User: How can an antibody cover a patch of exposed hydrophobic side chains while also suiting the acidic and basic groups around it? That is the problem at this site on a predicted nucleotidyltransferase from Eubacteriales.

Target sequence: MKIDESISFLEGTTKTFIAEKIQYLISRIPDLEYIILFGSYARTEQTIKSDIDLMAITSCIPDRLLRGDLCSEFDEENIDLVFYDIETFRNSECLLVSQVKKEGIVLWKKK

Starting antibody Fv: VH: QVQLVQSGAEVKKPGASVKVSCKASGYTFTSDDISWVRQAPGQGLEWMGVIWSDGDTIYAQKLQGRVTMTTDTSTSTAYMELRSLRSDDTAVYYCARFDFTGFDVWGQGTTVTVSS VL: DIQMTQSPSSLSASVGDRVTITCRASEDIKDFLSWYQQKPGKAPKLLIYAADKLQTGVPSRFSGSGSGTDFTLTISSLQPEDFATYYCQQIYRGVTFGQGTKLEIK

Predicted starting complex, target first:
Amino acid sequence: MKIDESISFLEGTTKTFIAEKIQYLISRIPDLEYIILFGSYARTEQTIKSDIDLMAITSCIPDRLLRGDLCSEFDEENIDLVFYDIETFRNSECLLVSQVKKEGIVLWKKK
Amino acid sequence: QVQLVQSGAEVKKPGASVKVSCKASGYTFTSDDISWVRQAPGQGLEWMGVIWSDGDTIYAQKLQGRVTMTTDTSTSTAYMELRSLRSDDTAVYYCARFDFTGFDVWGQGTTVTVSS
Amino acid sequence: DIQMTQSPSSLSASVGDRVTITCRASEDIKDFLSWYQQKPGKAPKLLIYAADKLQTGVPSRFSGSGSGTDFTLTISSLQPEDFATYYCQQIYRGVTFGQGTKLEIK
């Protein structure tokens, strides 16, 4: 899994837009551990119709209301936001997790 | 648009090997992860393993040591080889694309018959 | 291995009926549960992923629910084209399919 907190593989308004969304998520999610880009954008296979796929990894899953609000806000901006706890993300036998670790890019990691 | 096209039916004797191909088409930007699933006559679906786009593999524990999955990225083709065939390996063999959410695209299936 | 047990194994129903199929996991699989439809001689088709999310192009009469170990697929008003075998699948630890539920016309 690559780490690229500068989002160096993207340029222009897309880079600025994603960087702003990362800071917004950090401010809204108290137990955030990772923000990971996955899907077509992480593979550099995006089209103008592609959604941006972001995964928020947390030590405690945010309550349903907060998750619902954030997912709805991001969907309106063509970002598919998903949440998983850190325990699930450490499950090396989970196919989805394995795929994310191979193709995903860590955009932010808690210090 | 997105399609997985598999090789034709095979008849094998016990102890032989079979190699099934799965060619992806309709992709311009995607080199996907391919899972293999088999189904014995009148039975349910059994997962065999996955090959990732980088060539790494995870095999079902039951088949460990008898199965090899490979890809040829230049032709967008995945391969599954099953060795030391037994009569209970008689099945339809499917390839399927794994796309974060599930197995969203399936090949048409390849019938493998193992009989003495 | 995580075992996936479907109930019932087979079911007869009429067009227009509400049909419910259950799937139980031997351990907590969170929401990593998918449902597939398979017609004779055809490859399976993805219906539901992440327990309750409808795959693109699947009719809204299909719905999924559940989390943890107990999951349900519901067809709200059965259509002639829905007679098939249905499989649940977990991807939380390896991949395991349920044994299937055959839905037949009464």

Reply: Burying nonpolar surface is generally favorable, but polar groups that lose their water need suitable partners. The starting design sits over target Leu95, Leu96 and Gln99, with target Lys102 and Glu103 alongside. Every structure and binding verdict here comes from computation, with no experimental measurement behind it. Antibody residues are marked heavy or light and numbered sequentially along each chain, rather than by an antibody convention.

User: What happens with heavy W52F and heavy F100G together?

Reply: The pair is predicted to be severely damaging. In the starting design, heavy Trp52 lies against target Leu95, Ser98, Gln99 and Lys102, while heavy Phe100 meets target Phe38, Gly39, Gln99 and Val100. The variant cannot be placed reliably on the target. Shrinking one ring and deleting the other probably sacrifices buried surface, though their shares of the loss are unknown.

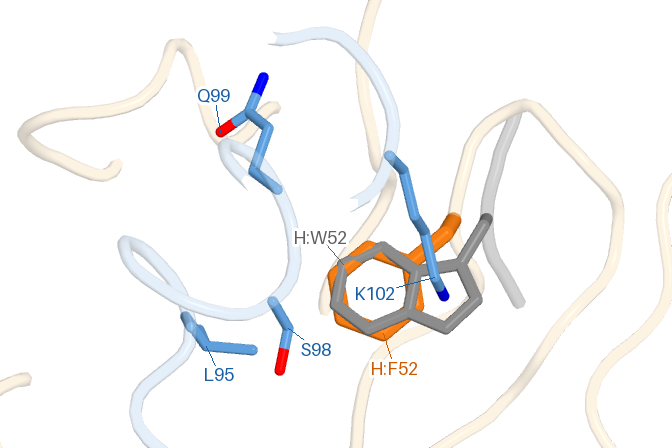
Heavy W52F is shown with the old side chain gray, the new one orange, and target Leu95, Ser98, Gln99 and Lys102 blue. These views use one predicted model apiece and draw its polar contacts as dashes; only those that persist from model to model count as bonds in the text.

User: What about heavy F103D?

Reply: This variant is predicted to bind far worse. Heavy Phe103 has no consistent target contact at this stage, and the aspartate variant has no dependable pose, so contacts do not explain the result. A charge in place of a ring at the base of CDR-H3 may disturb the antibody's own packing.

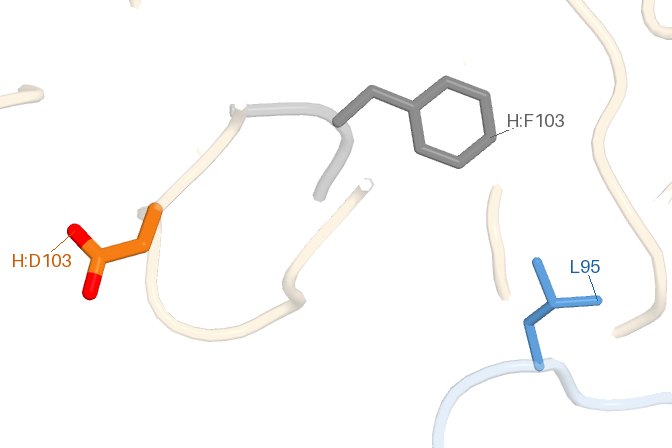
Heavy F103D is laid onto the earlier pose near target Leu95.

User: And heavy F100L alone?

Reply: Much worse binding is predicted. Heavy Phe100 rests against target Phe38, Gly39, Gln99 and Val100, whereas leucine yields no convincing complex. Since leucine is also hydrophobic, this surface seems to favor the breadth and flatness of an aromatic ring.

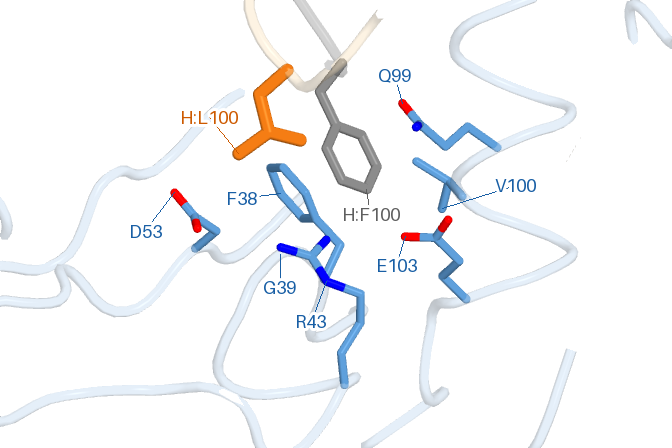
Heavy F100L is laid onto the earlier pose among target residues including Phe38, Gly39, Gln99 and Val100.

User: How do heavy F29I and light F32H fare?

Reply: Together they are predicted to be highly damaging. Heavy Phe29 makes no lasting target contact, but light Phe32 covers target Tyr84, Thr88, Cys94 and Leu96. The variant's placement is uncertain. A smaller, more polar histidine may suit that patch poorly, although the heavy change could also unsettle its own loop.

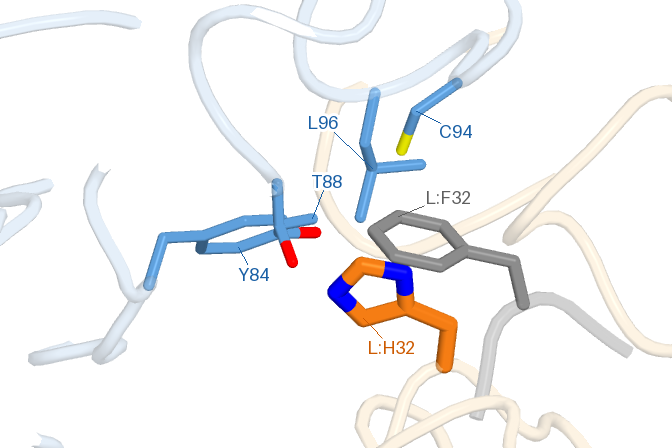
Light F32H appears with target Tyr84, Thr88, Cys94 and Leu96.

User: What does light I91G do?

Reply: It is predicted to bind far worse, leaving the starting design as the running best. Light Ile91 forms a backbone-to-backbone hydrogen bond with target Leu95, and no trustworthy pose emerges after the change. Glycine could make the same bond, so the side chain may help hold CDR-L3 in shape.

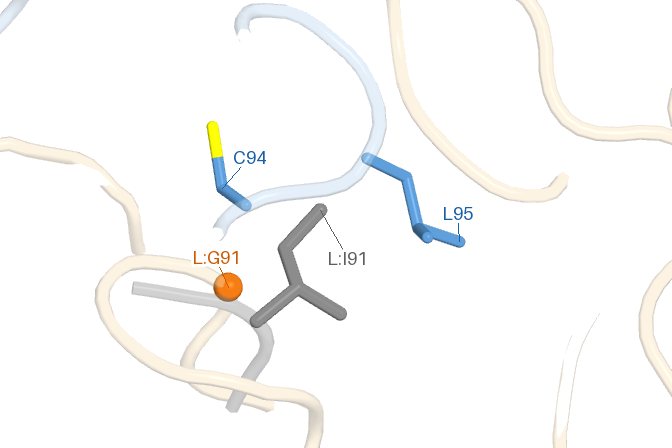
Light I91G is shown beside target Cys94 and Leu95.

User: What about heavy D33N?

Reply: This change is predicted to be advantageous, and the variant becomes the running best. Heavy Asp33, in CDR-H1, hydrogen-bonds to target Gln99 but sits near the similarly charged target Glu103. Asparagine keeps the bond without the charge, which plausibly relieves repulsion. Elsewhere, heavy Val50 gains contact with target Leu95 and light Lys30 pairs with target Glu87, while heavy Phe98 and Phe100 lose their backbone hydrogen bonds to target Gln99.

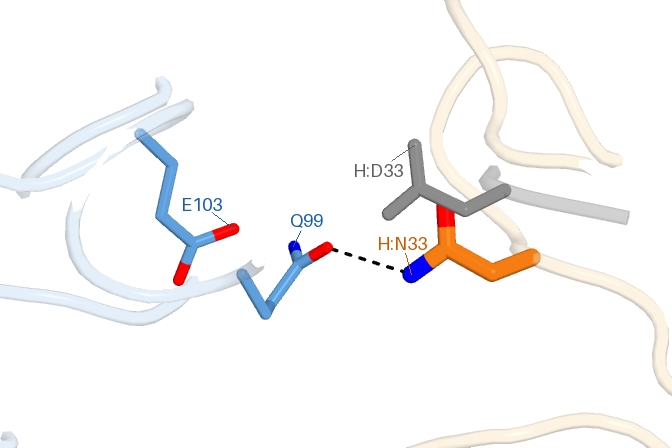
Heavy D33N appears with target Gln99 and Glu103.

User: On that background, how does light Y92M fare?

Reply: It is predicted to be strongly damaging. Light Tyr92, in CDR-L3, leans on target Thr88. Methionine loses that contact while keeping the backbone hydrogen bond to target Asn91. The bond from heavy Asn33 to target Gln99 also disappears, as does the salt bridge from light Lys30 to target Glu87, suggesting that the ring helps seat the wider interface.

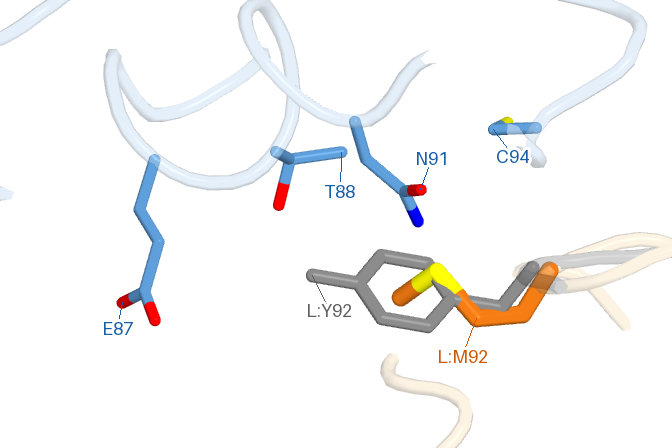
Light Y92M is shown with target Glu87, Thr88, Asn91 and Cys94.

User: What if heavy F100K accompanies light Y92M?

Reply: That variant is predicted to bind worse than the running best. Heavy Lys100 forms a salt bridge with target Asp53, replacing the ring's contacts with target Phe38, Leu96, Gln99, Val100 and Glu103. Light Met92 again misses target Thr88, and heavy Trp52 leaves target Leu95. The penalty is smaller than for light Y92M alone, perhaps because new contacts, including heavy Tyr27 against target Glu45, partly compensate.

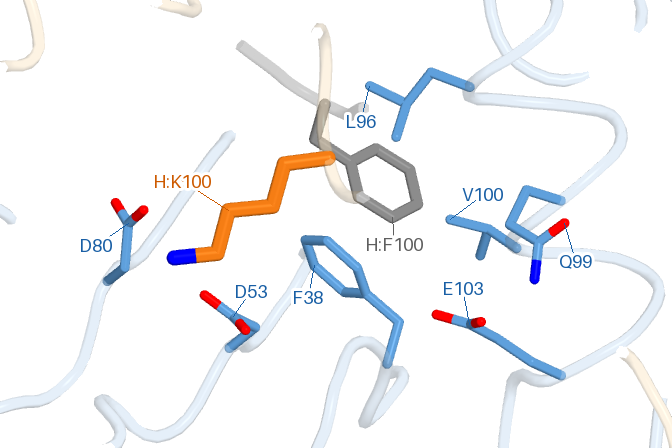
Heavy F100K appears among target residues including Phe38, Asp53, Asp80 and Val100.

User: And light Y92M with light G94L?

Reply: Worse binding is predicted here too. Light Leu94 retains glycine's backbone hydrogen bond with target Glu93 and adds packing against that residue. Light Met92 still lacks the target Thr88 contact, and the salt bridge to target Glu87 is lost. The added packing may soften the methionine's cost without repaying it.

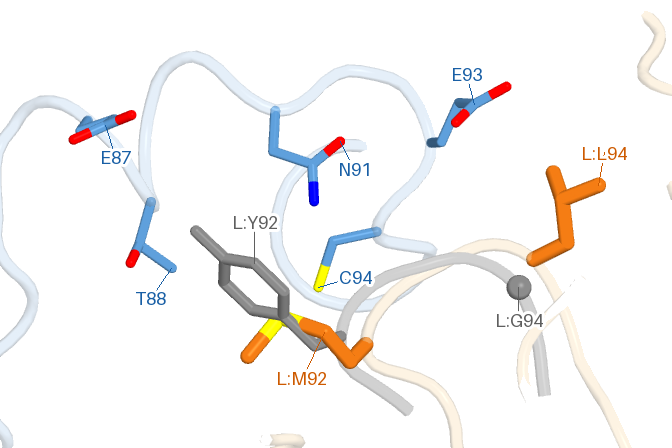
Light Y92M and G94L are shown with target Glu87, Thr88, Asn91, Glu93 and Cys94.

User: What does heavy F100K do by itself?

Reply: The change is predicted to be damaging. The antibody shifts, and heavy Lys100 forms salt bridges with target Asp53 and Asp80 in place of the ring's packing around target Phe38 and Val100. Light Lys30 also parts from target Glu87. Charged groups pay to shed water, so the new pairs probably return less than the buried ring does.

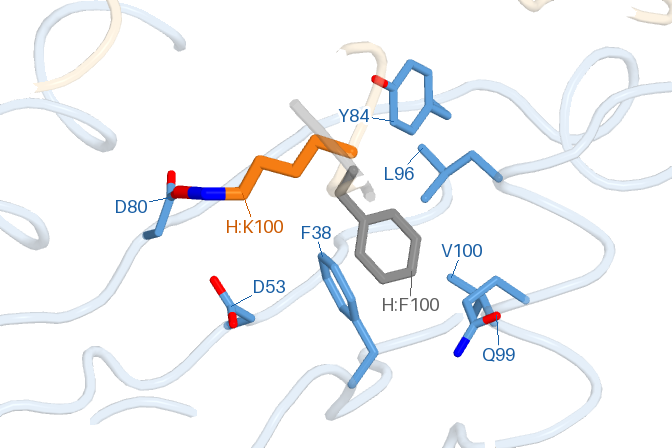
Heavy F100K is shown with target residues including Phe38, Asp53, Asp80 and Tyr84.

User: How about light K30Y with light Y92H?

Reply: This combination is predicted to bind much worse. In a shifted pose, light Tyr30 touches target Ile61, giving up lysine's salt bridges to target Asp85 and Glu87. Light His92 packs against and hydrogen-bonds to target Tyr84, replacing tyrosine's contacts with target Thr88 and Asn91. Losing light Tyr92 is a plausible cause, given the methionine result, but neither change is isolated.

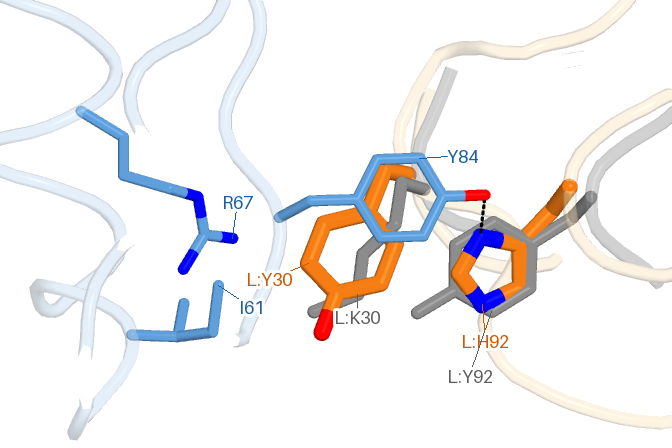
Light Y92H and K30Y appear with target Ile61, Arg67 and Tyr84, with the old binder laid onto the new pose.

User: What follows from heavy D54N and heavy D99L?

Reply: They are predicted to be very damaging. Heavy Asp54, in CDR-H2, forms a salt bridge with target Lys102, while heavy Asp99 only grazes target Leu96. The variant has no well-defined placement. Unlike heavy Asp33, heavy Asp54 faces an opposite charge, so neutralizing it may be costly, though the leucine could also disrupt CDR-H3.

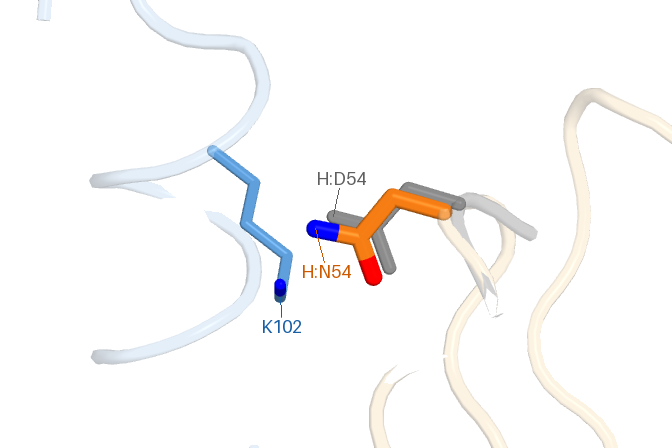
Heavy D54N is laid onto the earlier pose beside target Lys102.

User: What about heavy S31N with light K30L?

Reply: This variant is predicted to bind better, and both changes join the running best. Heavy Ser31 contacts target Arg43 and Glu45. After a shift in pose, heavy Asn31 instead hydrogen-bonds through its backbone to target Gln99, and both rests on target Lys102 and bonds to that residue's backbone. Light Leu30 trades salt bridges with target Asp85 and Glu87 for nonpolar contact with target Ile61.

Elsewhere, heavy Asp99 pairs with target Arg43 and heavy Ile58 reaches target Cys94, while light Phe32 leaves target Thr88 and Cys94. The benefit may come from this overall reseating and cannot be assigned to either change alone.

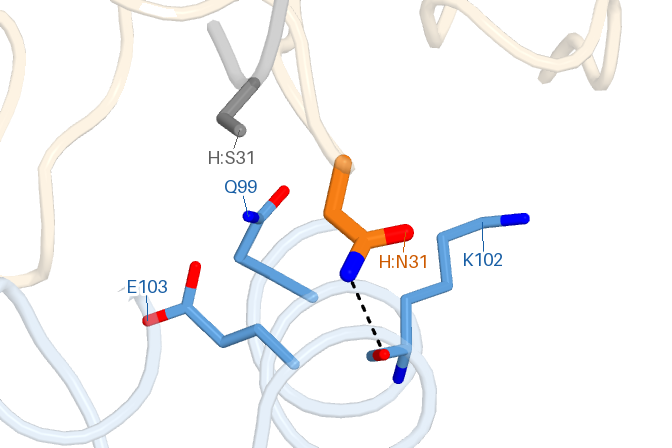
Heavy S31N appears with target Gln99, Lys102 and Glu103, with the old binder laid onto the new pose.

User: How do heavy N31L and heavy F98M compare with that?

Reply: They are predicted to be tolerated, with binding about level, and the running best stays unchanged. Heavy Met98 covers target Leu95, Leu96 and Gln99 as phenylalanine does, so a flexible nonpolar chain seems adequate there. Heavy Leu31 loses asparagine's hydrogen bonds and merely brushes target Gln99, suggesting those bonds are dispensable in this setting. Heavy Asp32 replaces heavy Asp99 as the partner of target Arg43.

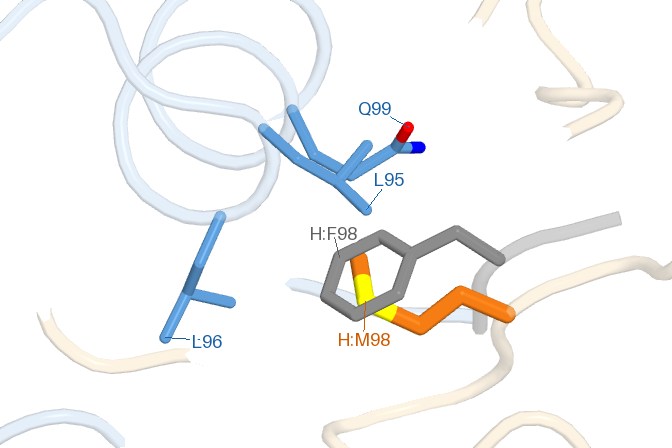
Heavy F98M is shown against target Leu95, Leu96 and Gln99.

User: And heavy F98I with light F32M?

Reply: The prediction is for far worse binding. Heavy Ile98 keeps target Leu95 but loses Leu96 and Gln99. Light Met32 keeps target Val82 and Tyr84 but loses Phe83 and Leu96. Both withdraw from target Leu96, which may loosen the hydrophobic center despite new contacts such as heavy Trp47 with target Leu95.

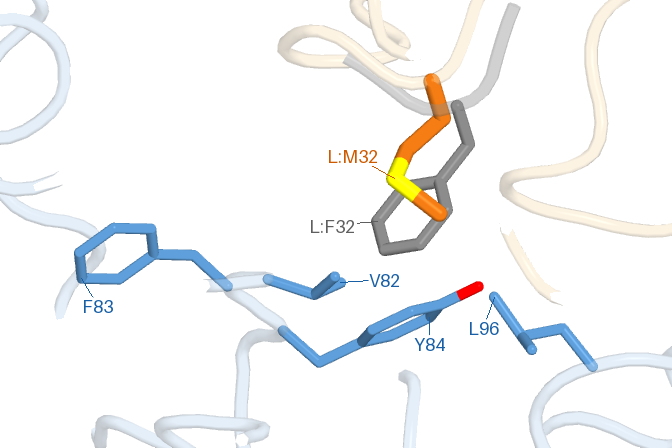
Light F32M appears with target Val82, Phe83, Tyr84 and Leu96.

User: What happens with heavy F98G and light L30F?

Reply: This pair is predicted to be severely damaging. In the running best, heavy Phe98 covers target Leu95, Leu96 and Gln99, and light Leu30 touches target Ile61. No reliable arrangement emerges for the variant. Glycine probably leaves a cavity and loosens CDR-H3, although the bulkier light Phe30 could contribute.

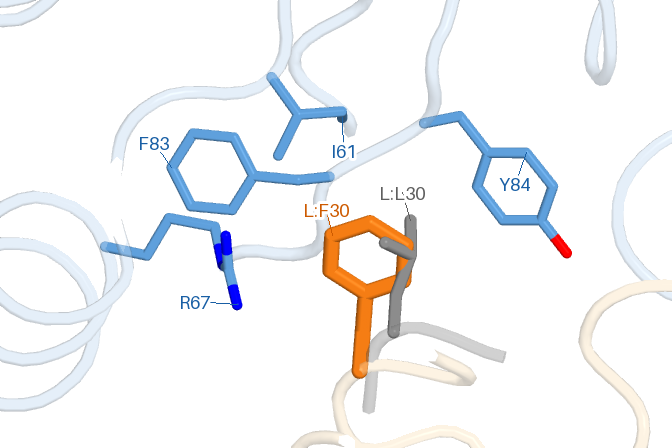
Light L30F is shown with target Ile61, Arg67, Phe83 and Tyr84.

User: Which design is best overall, and what does this target want from a binder?

Reply: The best carries heavy S31N, heavy D33N and light K30L. It is predicted to bind far better than the start, with a confidently modelled interface.

Its sequence: VH: QVQLVQSGAEVKKPGASVKVSCKASGYTFTNDNISWVRQAPGQGLEWMGVIWSDGDTIYAQKLQGRVTMTTDTSTSTAYMELRSLRSDDTAVYYCARFDFTGFDVWGQGTTVTVSS VL: DIQMTQSPSSLSASVGDRVTITCRASEDILDFLSWYQQKPGKAPKLLIYAADKLQTGVPSRFSGSGSGTDFTLTISSLQPEDFATYYCQQIYRGVTFGQGTKLEIK

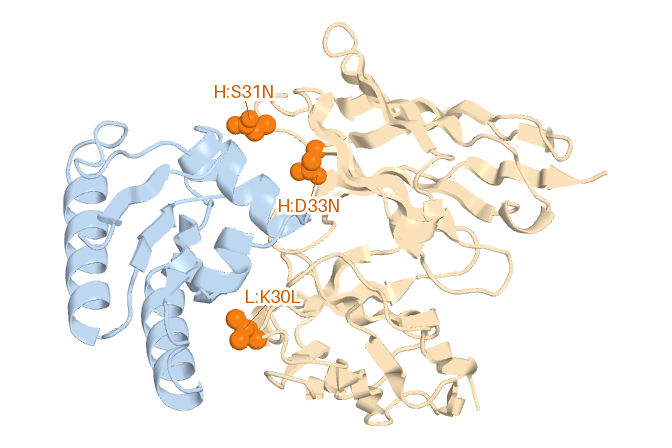
The whole final complex shows the target in pale blue and the binder in pale orange, with side chains that differ from the start as orange spheres.

The predictions favor broad nonpolar coverage of target Leu95, Leu96 and their neighbors. That means phenylalanine at heavy 100, reaching target Phe38 and Val100, and phenylalanine or possibly methionine at heavy 98. Light Tyr92 is favored for packing and hydrogen bonding around target Tyr84, Asp85 and Thr88. The rings of heavy Trp52 and light Phe32 also appear worth keeping, although that evidence comes from paired changes.

Around this center, the predictions favor a neutral hydrogen-bonding residue at heavy 33 for target Gln99. The best design also places acids at heavy 54 and 56 against target Lys102, and at heavy 99 against target Arg43. Heavy Asn31 and light Leu30 are favored as a pair, with some apparent latitude at heavy 31.

The predictions argue against a negative charge beside target Glu103, trading the heavy Phe100 ring for leucine or lysine, and putting glycine in place of the central rings. They also favor preserving light Ile91 and heavy Phe103, whose hydrophobic side chains may support the binding loops from within.